Reading a binder interface, one replacement at a time

The target is a bacterial toxin protein from the Bacteroidota/Chlorobiota group, possibly one domain of it: MKLKFEISELALEDLDNIWEYTVEQWSNEQANKYYNEIFSVIGKICENFDIGKPIDDVKKGHRRTNVKSHMIIYKVKGTTVYIDRILHQKMDIEKHLDE
The starting binder, a 79-residue minibinder: MDLSYEALAELAETMTSRELLELIRDDEETLLRQGAESEREFDRRVEEAQAAGDMSAVRRATRLFIVFRVALRQLEAAQ

The predicted pose of the binder on its target:
Amino acid sequence: MKLKFEISELALEDLDNIWEYTVEQWSNEQANKYYNEIFSVIGKICENFDIGKPIDDVKKGHRRTNVKSHMIIYKVKGTTVYIDRILHQKMDIEKHLDE
Amino acid sequence: MDLSYEALAELAETMTSRELLELIRDDEETLLRQGAESEREFDRRVEEAQAAGDMSAVRRATRLFIVFRVALRQLEAAQ
């Protein structure tokens, strides 16, 4: 059984920033590869949302899982995965999620 | 609906990325028929803006490109 996903306004902005940075540093080709890797992991979450680590101590009901140097922050509600943020692994999750 | 770069760029001036995403993905038939071609056009527009050194245009084109590609991924997940 595979869940659907929704993506937040902030996560769309995170994707924009990741794409622009990757193109600037490397190439359109590398940015496309990284984009595909991010969405491959989102697909895995939709197949089994339990692969992410609970982060209830930081934000209740949320989970995190990694893709390369980023982490996907999400929650599950009913039959839908809600992608809240896609943050660099060095970022302070608590500081960026409370907004 | 019209999924051309010009049509979507005009809508994007007054809509959030979430609103635009929902509008695009709700037209599943057009997205399935023309999505790959539109994706290539948007990619080209990002590259054109970068070559021109117009940072504002780069951000606008990238936003549309990403929203469009996310719509395609959501459609694929629903299939």
């Amino acid at each position: 059984m595979k869940l659907k996903f929704e993506i937040s306004e902030l996560a769309l902005e995170d994707l924009d920033n990741i794409w622009e940075y990757t193109v600037e540093q490397w190439s359109n080709e590398q940015a496309n590869k990284y984009y595909n890797e991010i969405f491959s992991v989102i697909g895995k979450i939709c197949e089994n949302f339990d692969i992410g680590k609970p982060i209830d101590d930081v934000k209740k009901g949320h989970r995190r899982t990694n893709v390369k140097s980023h982490m996907i922050i999400y929650k599950v509600k009913g039959t839908t995965v809600y992608i809240d943020r896609i943050l660099h692994q060095k970022m302070d999750i608590e500081k960026h999620l409370d907004e | 609906m019209d999924l051309s770069y010009e049509a979507l760029a005009e809508l994007a001036e007054t809509m959030t990325s979430r609103e635009l995403l929902e509008l695009i993905r709700d037209d599943e038939e057009t997205l399935l028929r023309q999505g790959a071609e539109s994706e290539r056009e948007f990619d080209r527009r990002v590259e054109e803006a970068q070559a021109a050194g117009d940072m504002s245009a780069v951000r606008r084109a990238t936003r549309l490109f990403i929203v469009f590609r996310v719509a395609l991924r959501q459609l694929e997940a629903a299939q």

The site is a largely helical face of the target. Its greasy part includes Leu12, Leu15, Trp19, Tyr35 and Phe39, with Phe5 on a neighboring strand. Around these lie acidic residues (Glu6, Glu9, Asp16, Glu20) and the polar Asn28 and Asn32. The binder meets them mainly with helices 2 and 4, while helix 3 adds contacts at the edge. In the starting model, binder Phe65, Ile66 and Val70 fill the greasy part, Arg69 holds Asn32 and Tyr35, and Arg18 and Arg25 face the acids.

The structures and the outcomes here are all computed, and no experiment has checked any of them. Each mutant is compared with the current lead, which at first is the starting design.

Does F65M/R69I/Q74V, all on binder helix 4, reduce binding to the target?

Prediction: Yes, by a large margin, and the lead stays. Met65 still packs on target Trp19, but Ile69 loses Arg69's hydrogen bonds to Asn32 and Tyr35. Val74 still packs on Phe5 without Gln74's hydrogen bond to that residue's backbone. The likely reason is lost polar contacts, though the three replacements cannot be separated.

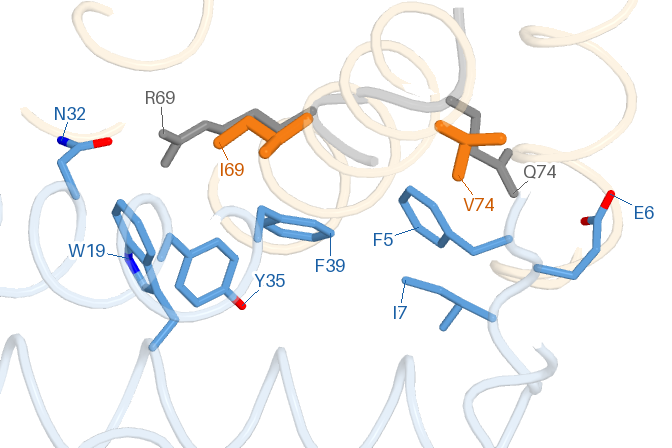
Close-up of R69I and Q74V, with the old side chains gray, the new ones orange and target residues, including Phe5, Asn32, Tyr35 and Phe39, blue. Each close-up shows one of several predicted models, with close polar atoms joined by dashes; the text goes by what most predictions agree on, which may be fewer bonds.

Would you tell me whether the E47Y/Q50H/I66K mutant, with two changes on helix 3 and one on helix 4, binds the target more tightly or more loosely than the current lead?

Prediction: Much more loosely, so the lead is unchanged. Tyr47 loses Glu47's hydrogen bond to target Asn28, and His50 makes no steady contact. Lys66 gains a salt bridge with target Asp16 and a hydrogen bond to the backbone of Leu12, but gives up Ile66's packing on Trp19. Placing a charge among greasy residues may be costly, although the other two changes could share the blame.

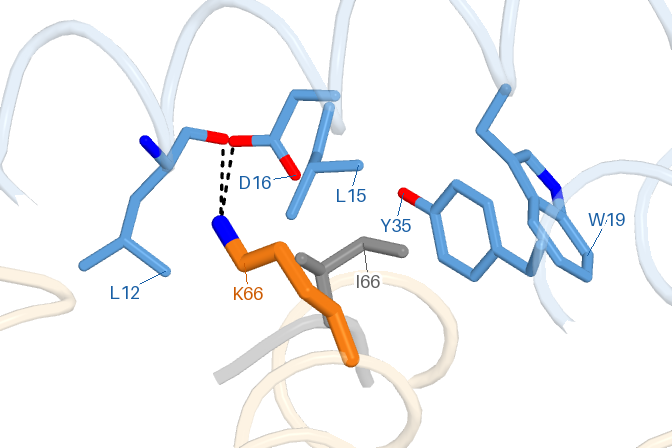
Close-up of I66K, with target residues Leu12, Leu15, Asp16, Trp19 and Tyr35.

Statement: D43G/Q50L/Q74R, two replacements on helix 3 and one on helix 4, would impair recognition of the target. True?

Prediction: True, and the expected loss is large; the lead stays. Position 43 has no steady contact before or after. Leu50 packs on target Val23. Arg74 keeps the hydrogen bond to the Phe5 backbone and adds a salt bridge with target Glu6, but it also sits close to Lys4, which carries the same charge. That repulsion may contribute, yet the contacts do not fully explain so large a drop.

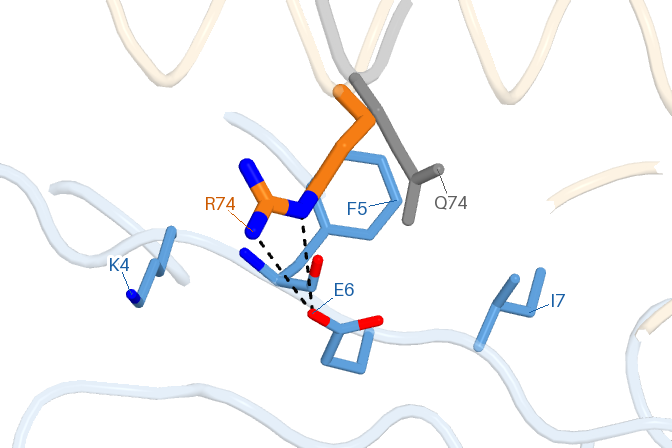
Close-up of Q74R, with target residues Lys4, Phe5, Glu6 and Ile7.

Is the interaction with the target likely to be reinforced by F65Y, on helix 4?

Prediction: No, it is likely to be strongly undermined, and the lead stays. The new ring still packs on target Trp19 and even gains a hydrogen bond to Asn32, so the listed contacts do not explain the loss. The only difference is a hydroxyl group, which suggests that added polarity is unwelcome here.

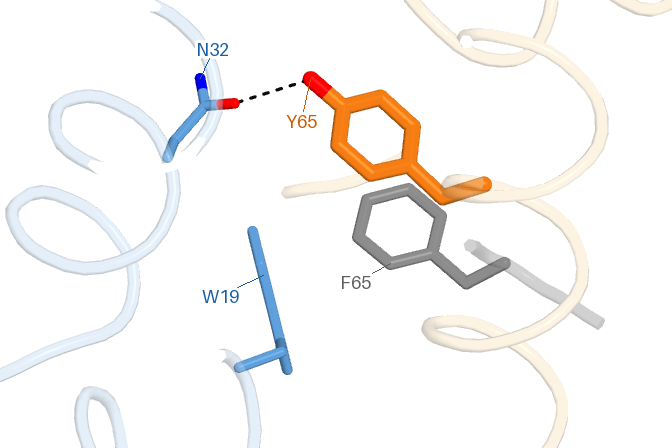
Close-up of F65Y, with target residues Trp19 and Asn32.

What does T62S/R73K/Q74Y, all on helix 4, do to binding?

Prediction: It weakens binding plainly, and the lead stays. Ser62 keeps Trp19 but no longer packs on target Glu20. Lys73 still packs on Phe39 without Arg73's hydrogen bond to Asn36. Tyr74 gains contacts with target Glu6 and Ile7. Meanwhile, binder Ser17 and Arg18 lose their backbone hydrogen bonds to Glu9. Those losses on helix 2 may outweigh the gains, but no single replacement can be blamed.

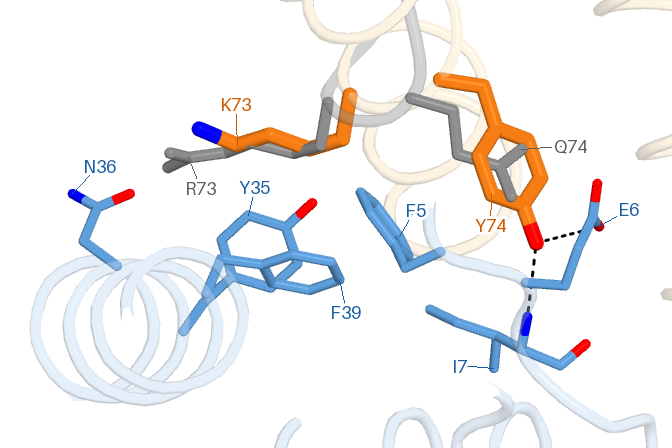
Close-up of Q74Y and R73K, with target residues including Phe5, Glu6, Ile7, Asn36 and Phe39.

Does D43E, on helix 3, reduce binding to the target?

Prediction: No, it increases it, and D43E is carried forward in the new lead. Asp43 had no steady contact, whereas Glu43 forms a hydrogen bond with target Asn32. The charge is the same and the side chain is longer, so extra reach is the likely reason. The gain comes despite the loss of Arg59's salt bridge with Glu20 and of Val70's backbone hydrogen bond to Tyr35.

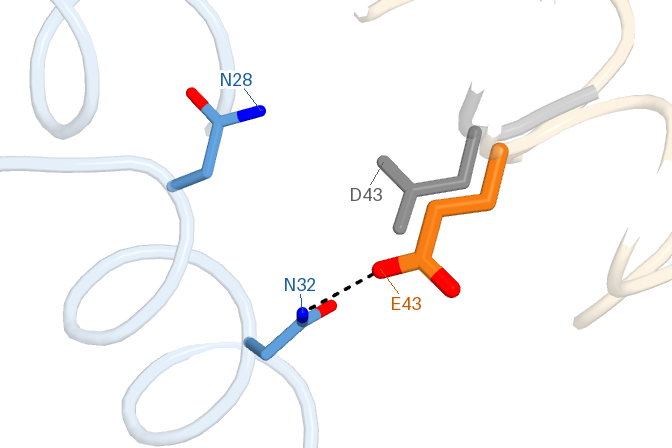
Close-up of D43E, with target residues Asn28 and Asn32.

Would you tell me whether the E6D mutant, changed on binder helix 1, binds more tightly or more loosely than the current lead?

Prediction: Neither; it is expected to bind about as well, and the lead stays. Binder residue 6 has no steady contact with the target in either form. Shortening an acid that touches nothing should matter little, which fits the result.

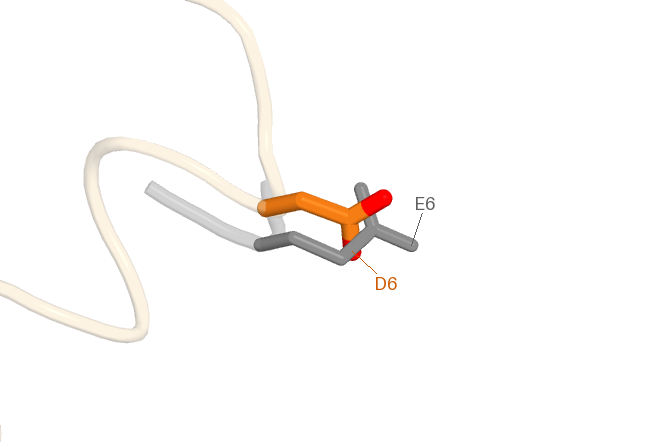
Close-up of E6D on the binder, where no target residue is close enough to be drawn.

Statement: R18K, on helix 2, would impair recognition of the target. True?

Prediction: Not true; recognition is expected to stay steady, and the lead is kept. Lys18 retains the side-chain hydrogen bond to the Ile7 backbone and its own backbone hydrogen bond to Glu9. It gives up packing on Ser8, Glu9 and Leu12, but gains a salt bridge with target Glu6. Both side chains are positively charged, which probably suits this acidic edge.

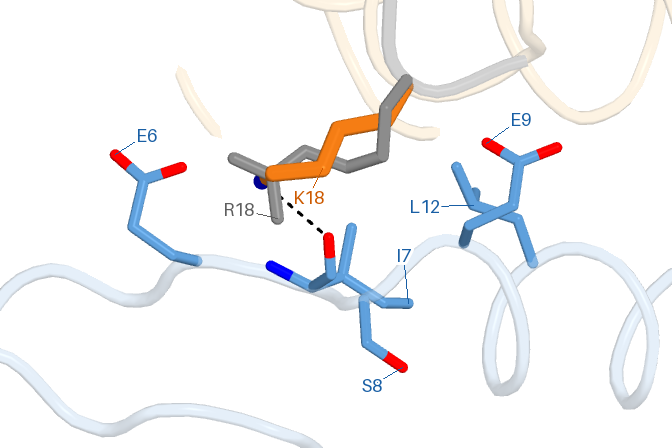
Close-up of R18K, with target residues Glu6, Ile7, Ser8, Glu9 and Leu12.

Is the interaction with the target likely to be reinforced by V70I, on helix 4?

Prediction: No, it is likely to be strongly undermined, and the lead stays. Val70 packs on target Leu12 and Phe39. For the mutant, the model cannot settle on a reliable arrangement of the two proteins, so there are no contacts to compare. Isoleucine is slightly larger, and a lack of room is possible but not shown.

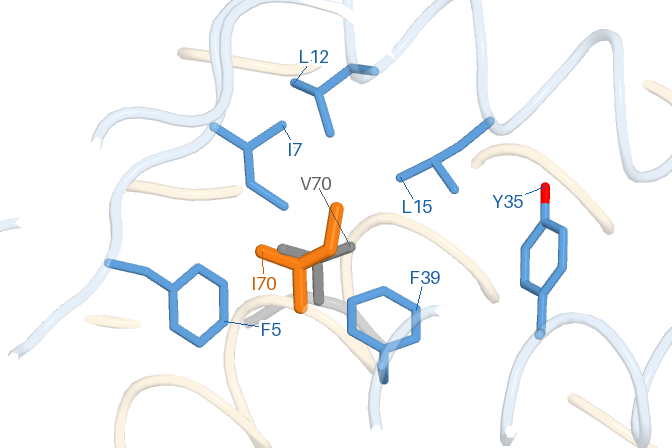
Close-up of V70I, with target residues including Phe5, Leu12, Leu15, Tyr35 and Phe39.

What does I66M/R73K/A77M, all on helix 4, do to binding?

Prediction: It strengthens binding, and all three replacements join D43E in the new lead. Met66 keeps packing on target Leu15, Trp19 and Tyr35 and adds Asp16. Lys73 loses the hydrogen bond to Asn36 but packs on Phe5 as well as Phe39. Ala77 touched nothing steadily, while Met77 packs on Phe5 and Cys46. More greasy contact is the likely reason, with the credit shared.

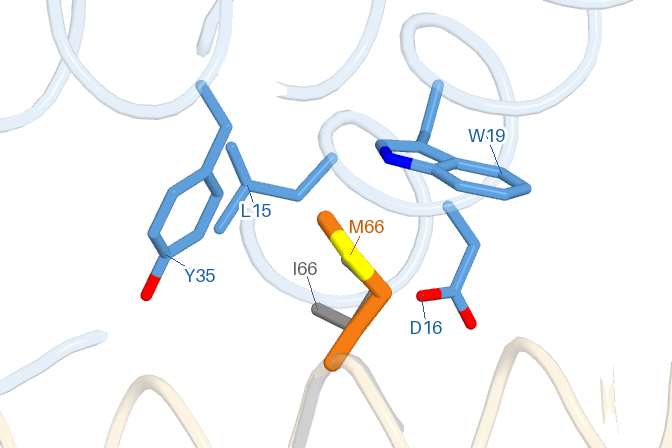
Close-up of I66M, with target residues Leu15, Asp16, Trp19 and Tyr35.

Does E22Q/R60E/K73Q, one replacement on helix 2 and two on helix 4, reduce binding to the target?

Prediction: Yes, by a large margin, and the lead stays. Positions 22 and 60 have no steady contact before or after, and Gln73 packs on target Phe5 and Phe39 just as Lys73 did. Arg18 loses its salt bridge with target Glu6. Overall the binder gives up positive charge opposite an acid-rich site, which may be part of the reason, but the trio cannot be untangled.

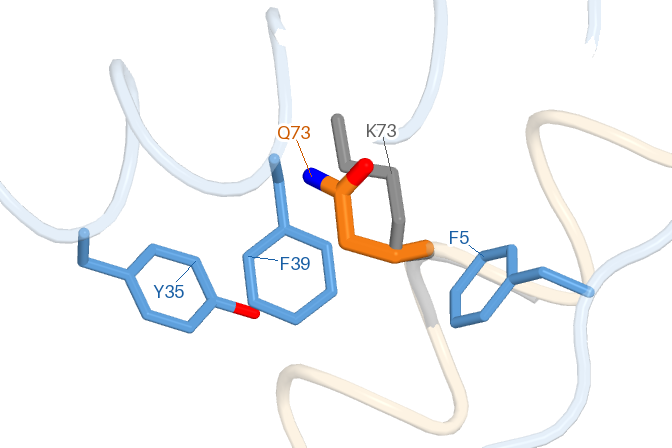
Close-up of K73Q, with target residues Phe5, Tyr35 and Phe39.

Would you tell me whether the S17L/E43Q/Q74V mutant, changed on helices 2, 3 and 4, binds more tightly or more loosely than the current lead?

Prediction: Much more loosely, so the lead stays. Leu17 keeps its backbone hydrogen bond to Glu9 and packs on Leu12 and Glu13. Gln43, however, loses the hydrogen bond to Asn32, and Val74 loses the one to the Phe5 backbone. Fewer polar contacts may explain the drop, even though binder Arg63 gains salt bridges with Glu13 and Asp16. The replacements are not separated.

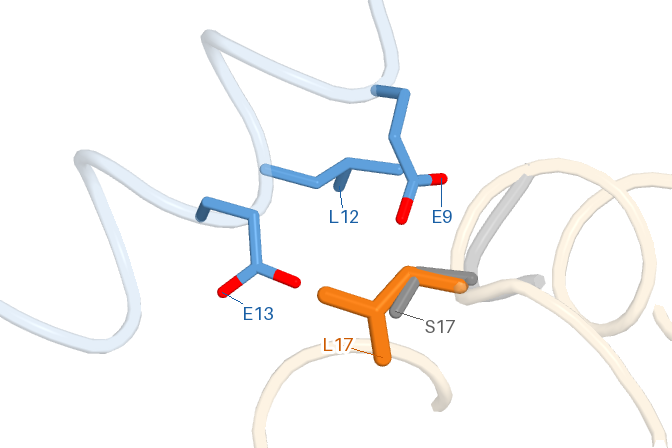
Close-up of S17L, with target residues Glu9, Leu12 and Glu13.

Statement: Q50R/L64V/K73Q, with one replacement on helix 3 and two on helix 4, would impair recognition of the target. True?

Prediction: Not true; recognition is expected to hold, and the lead stays. Arg50 trades Gln50's hydrogen bond to target Asn28 for packing on Val23, while binder Glu43 picks up a bond to Asn28. Position 64 touches nothing steadily, and Gln73 keeps its packing on Phe5 and Phe39. The swapped contacts probably balance out.

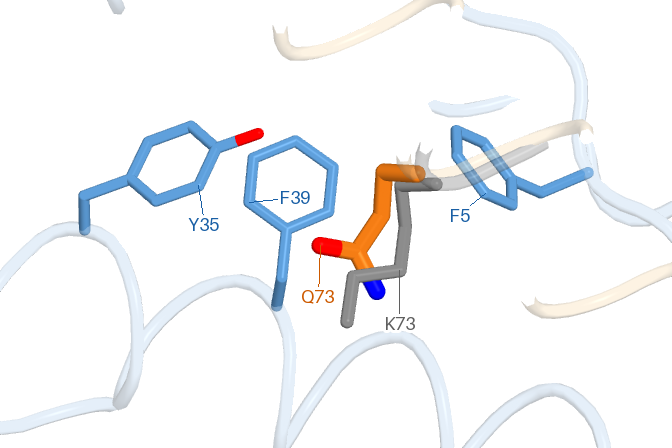
Close-up of K73Q, here made alongside Q50R and L64V, with target residues Phe5, Tyr35 and Phe39.

Is the interaction with the target likely to be reinforced by E47Q/Q50R/K73Q, two replacements on helix 3 and one on helix 4?

Prediction: No, it is likely to be left as it is, and so is the lead. Residue 47 only grazes target Asn28 in either form. Arg50 loses its bond to Asn28 but packs on Val23 and forms a salt bridge with target Glu24, and Gln73 again packs like Lys73. Gains and losses at this edge seem to offset each other.

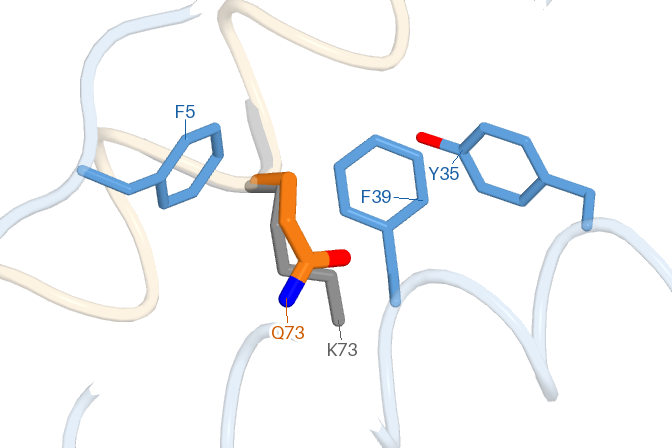
Close-up of K73Q, here made alongside E47Q and Q50R, with target residues Phe5, Tyr35 and Phe39.

What does R69W, on helix 4, do to binding?

Prediction: It weakens binding severely, and the lead stays. Trp69 packs on target Tyr35, Asn36 and Phe39, but Arg69's hydrogen bonds to Asn32 and Tyr35 disappear. Glu43 also loses Asn32, and Met66 loses Trp19. A large aromatic ring apparently cannot replace arginine's polar role here.

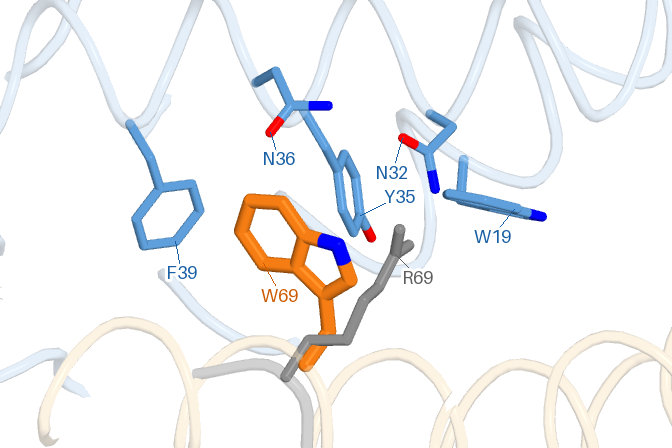
Close-up of R69W, with target residues Trp19, Asn32, Tyr35, Asn36 and Phe39.

Does E47Q, alone on helix 3, reduce binding to the target?

Prediction: No, binding holds, and the lead stays. Both Glu47 and Gln47 make only slight contact with target Asn28, so removing the charge probably has little to act on.

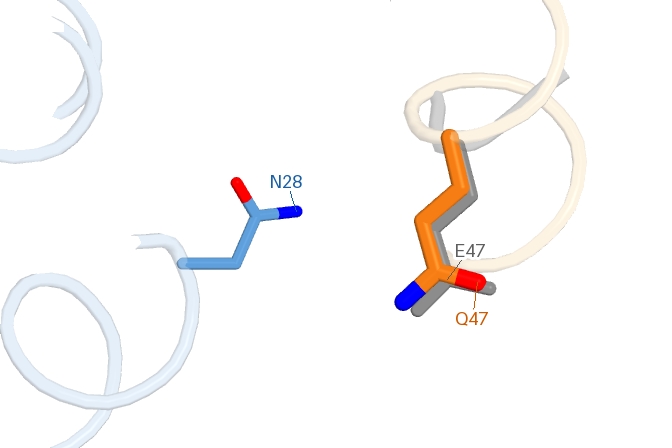
Close-up of E47Q, with target residue Asn28.

Would you tell me whether the R69E mutant, on helix 4, binds more tightly or more loosely than the current lead?

Prediction: Much more loosely, so the lead stands. Glu69 packs on target Phe39 but loses the hydrogen bonds to Asn32 and Tyr35. On helix 2, Ser17 and Arg18 lose their contacts with Glu9, and Arg18 loses its salt bridge with Glu6. Reversing the charge beside an acid-rich site is a plausible cause.

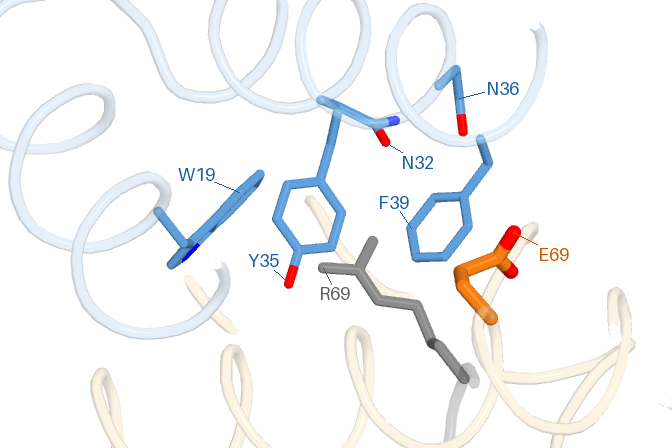
Close-up of R69E, with target residues Trp19, Asn32, Tyr35, Asn36 and Phe39.

The best design overall carries D43E/I66M/R73K/A77M and is predicted to bind far better than the start: MDLSYEALAELAETMTSRELLELIRDDEETLLRQGAESEREFERRVEEAQAAGDMSAVRRATRLFMVFRVALKQLEMAQ

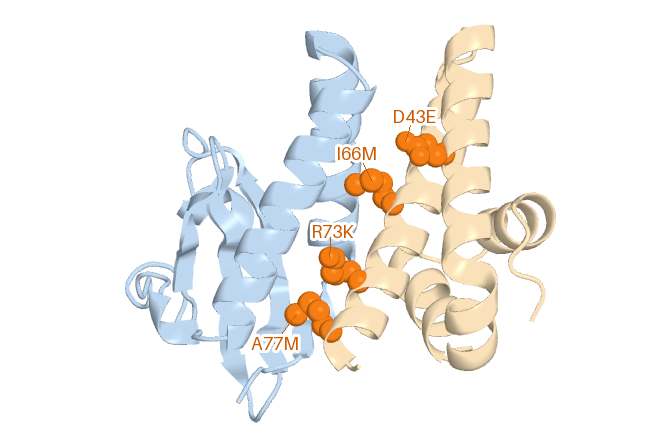
The whole final complex, with the target pale blue, the binder pale orange and the side chains that differ from the start shown as orange spheres.

What does this target want from a binder? The predictions favor a greasy strip on helix 4 with polar anchors around it. Position 65 is best left as phenylalanine against Trp19, since tyrosine alone is costly. Position 70 favors valine over isoleucine. Position 66 suits a greasy side chain: methionine belongs to an improving trio, lysine to a failing one. Methionine at 77, from that same improving trio, reaches Phe5 and Cys46.

Arginine at 69 is the clearest anchor: tryptophan and glutamate each fail alone, and isoleucine fails in company. Glutamate at 43 helps by reaching Asn32. Glutamine at 74 is the safer choice, because valine, arginine and tyrosine all appear in losing groups, though never alone. Position 18 accepts arginine or lysine facing the acids. Positions 47 and 50 tolerate some exchange at the edge, and 73 can be lysine or glutamine in some combinations. What to avoid, on these predictions, is trading the polar anchors for greasy bulk, or adding polarity at position 65.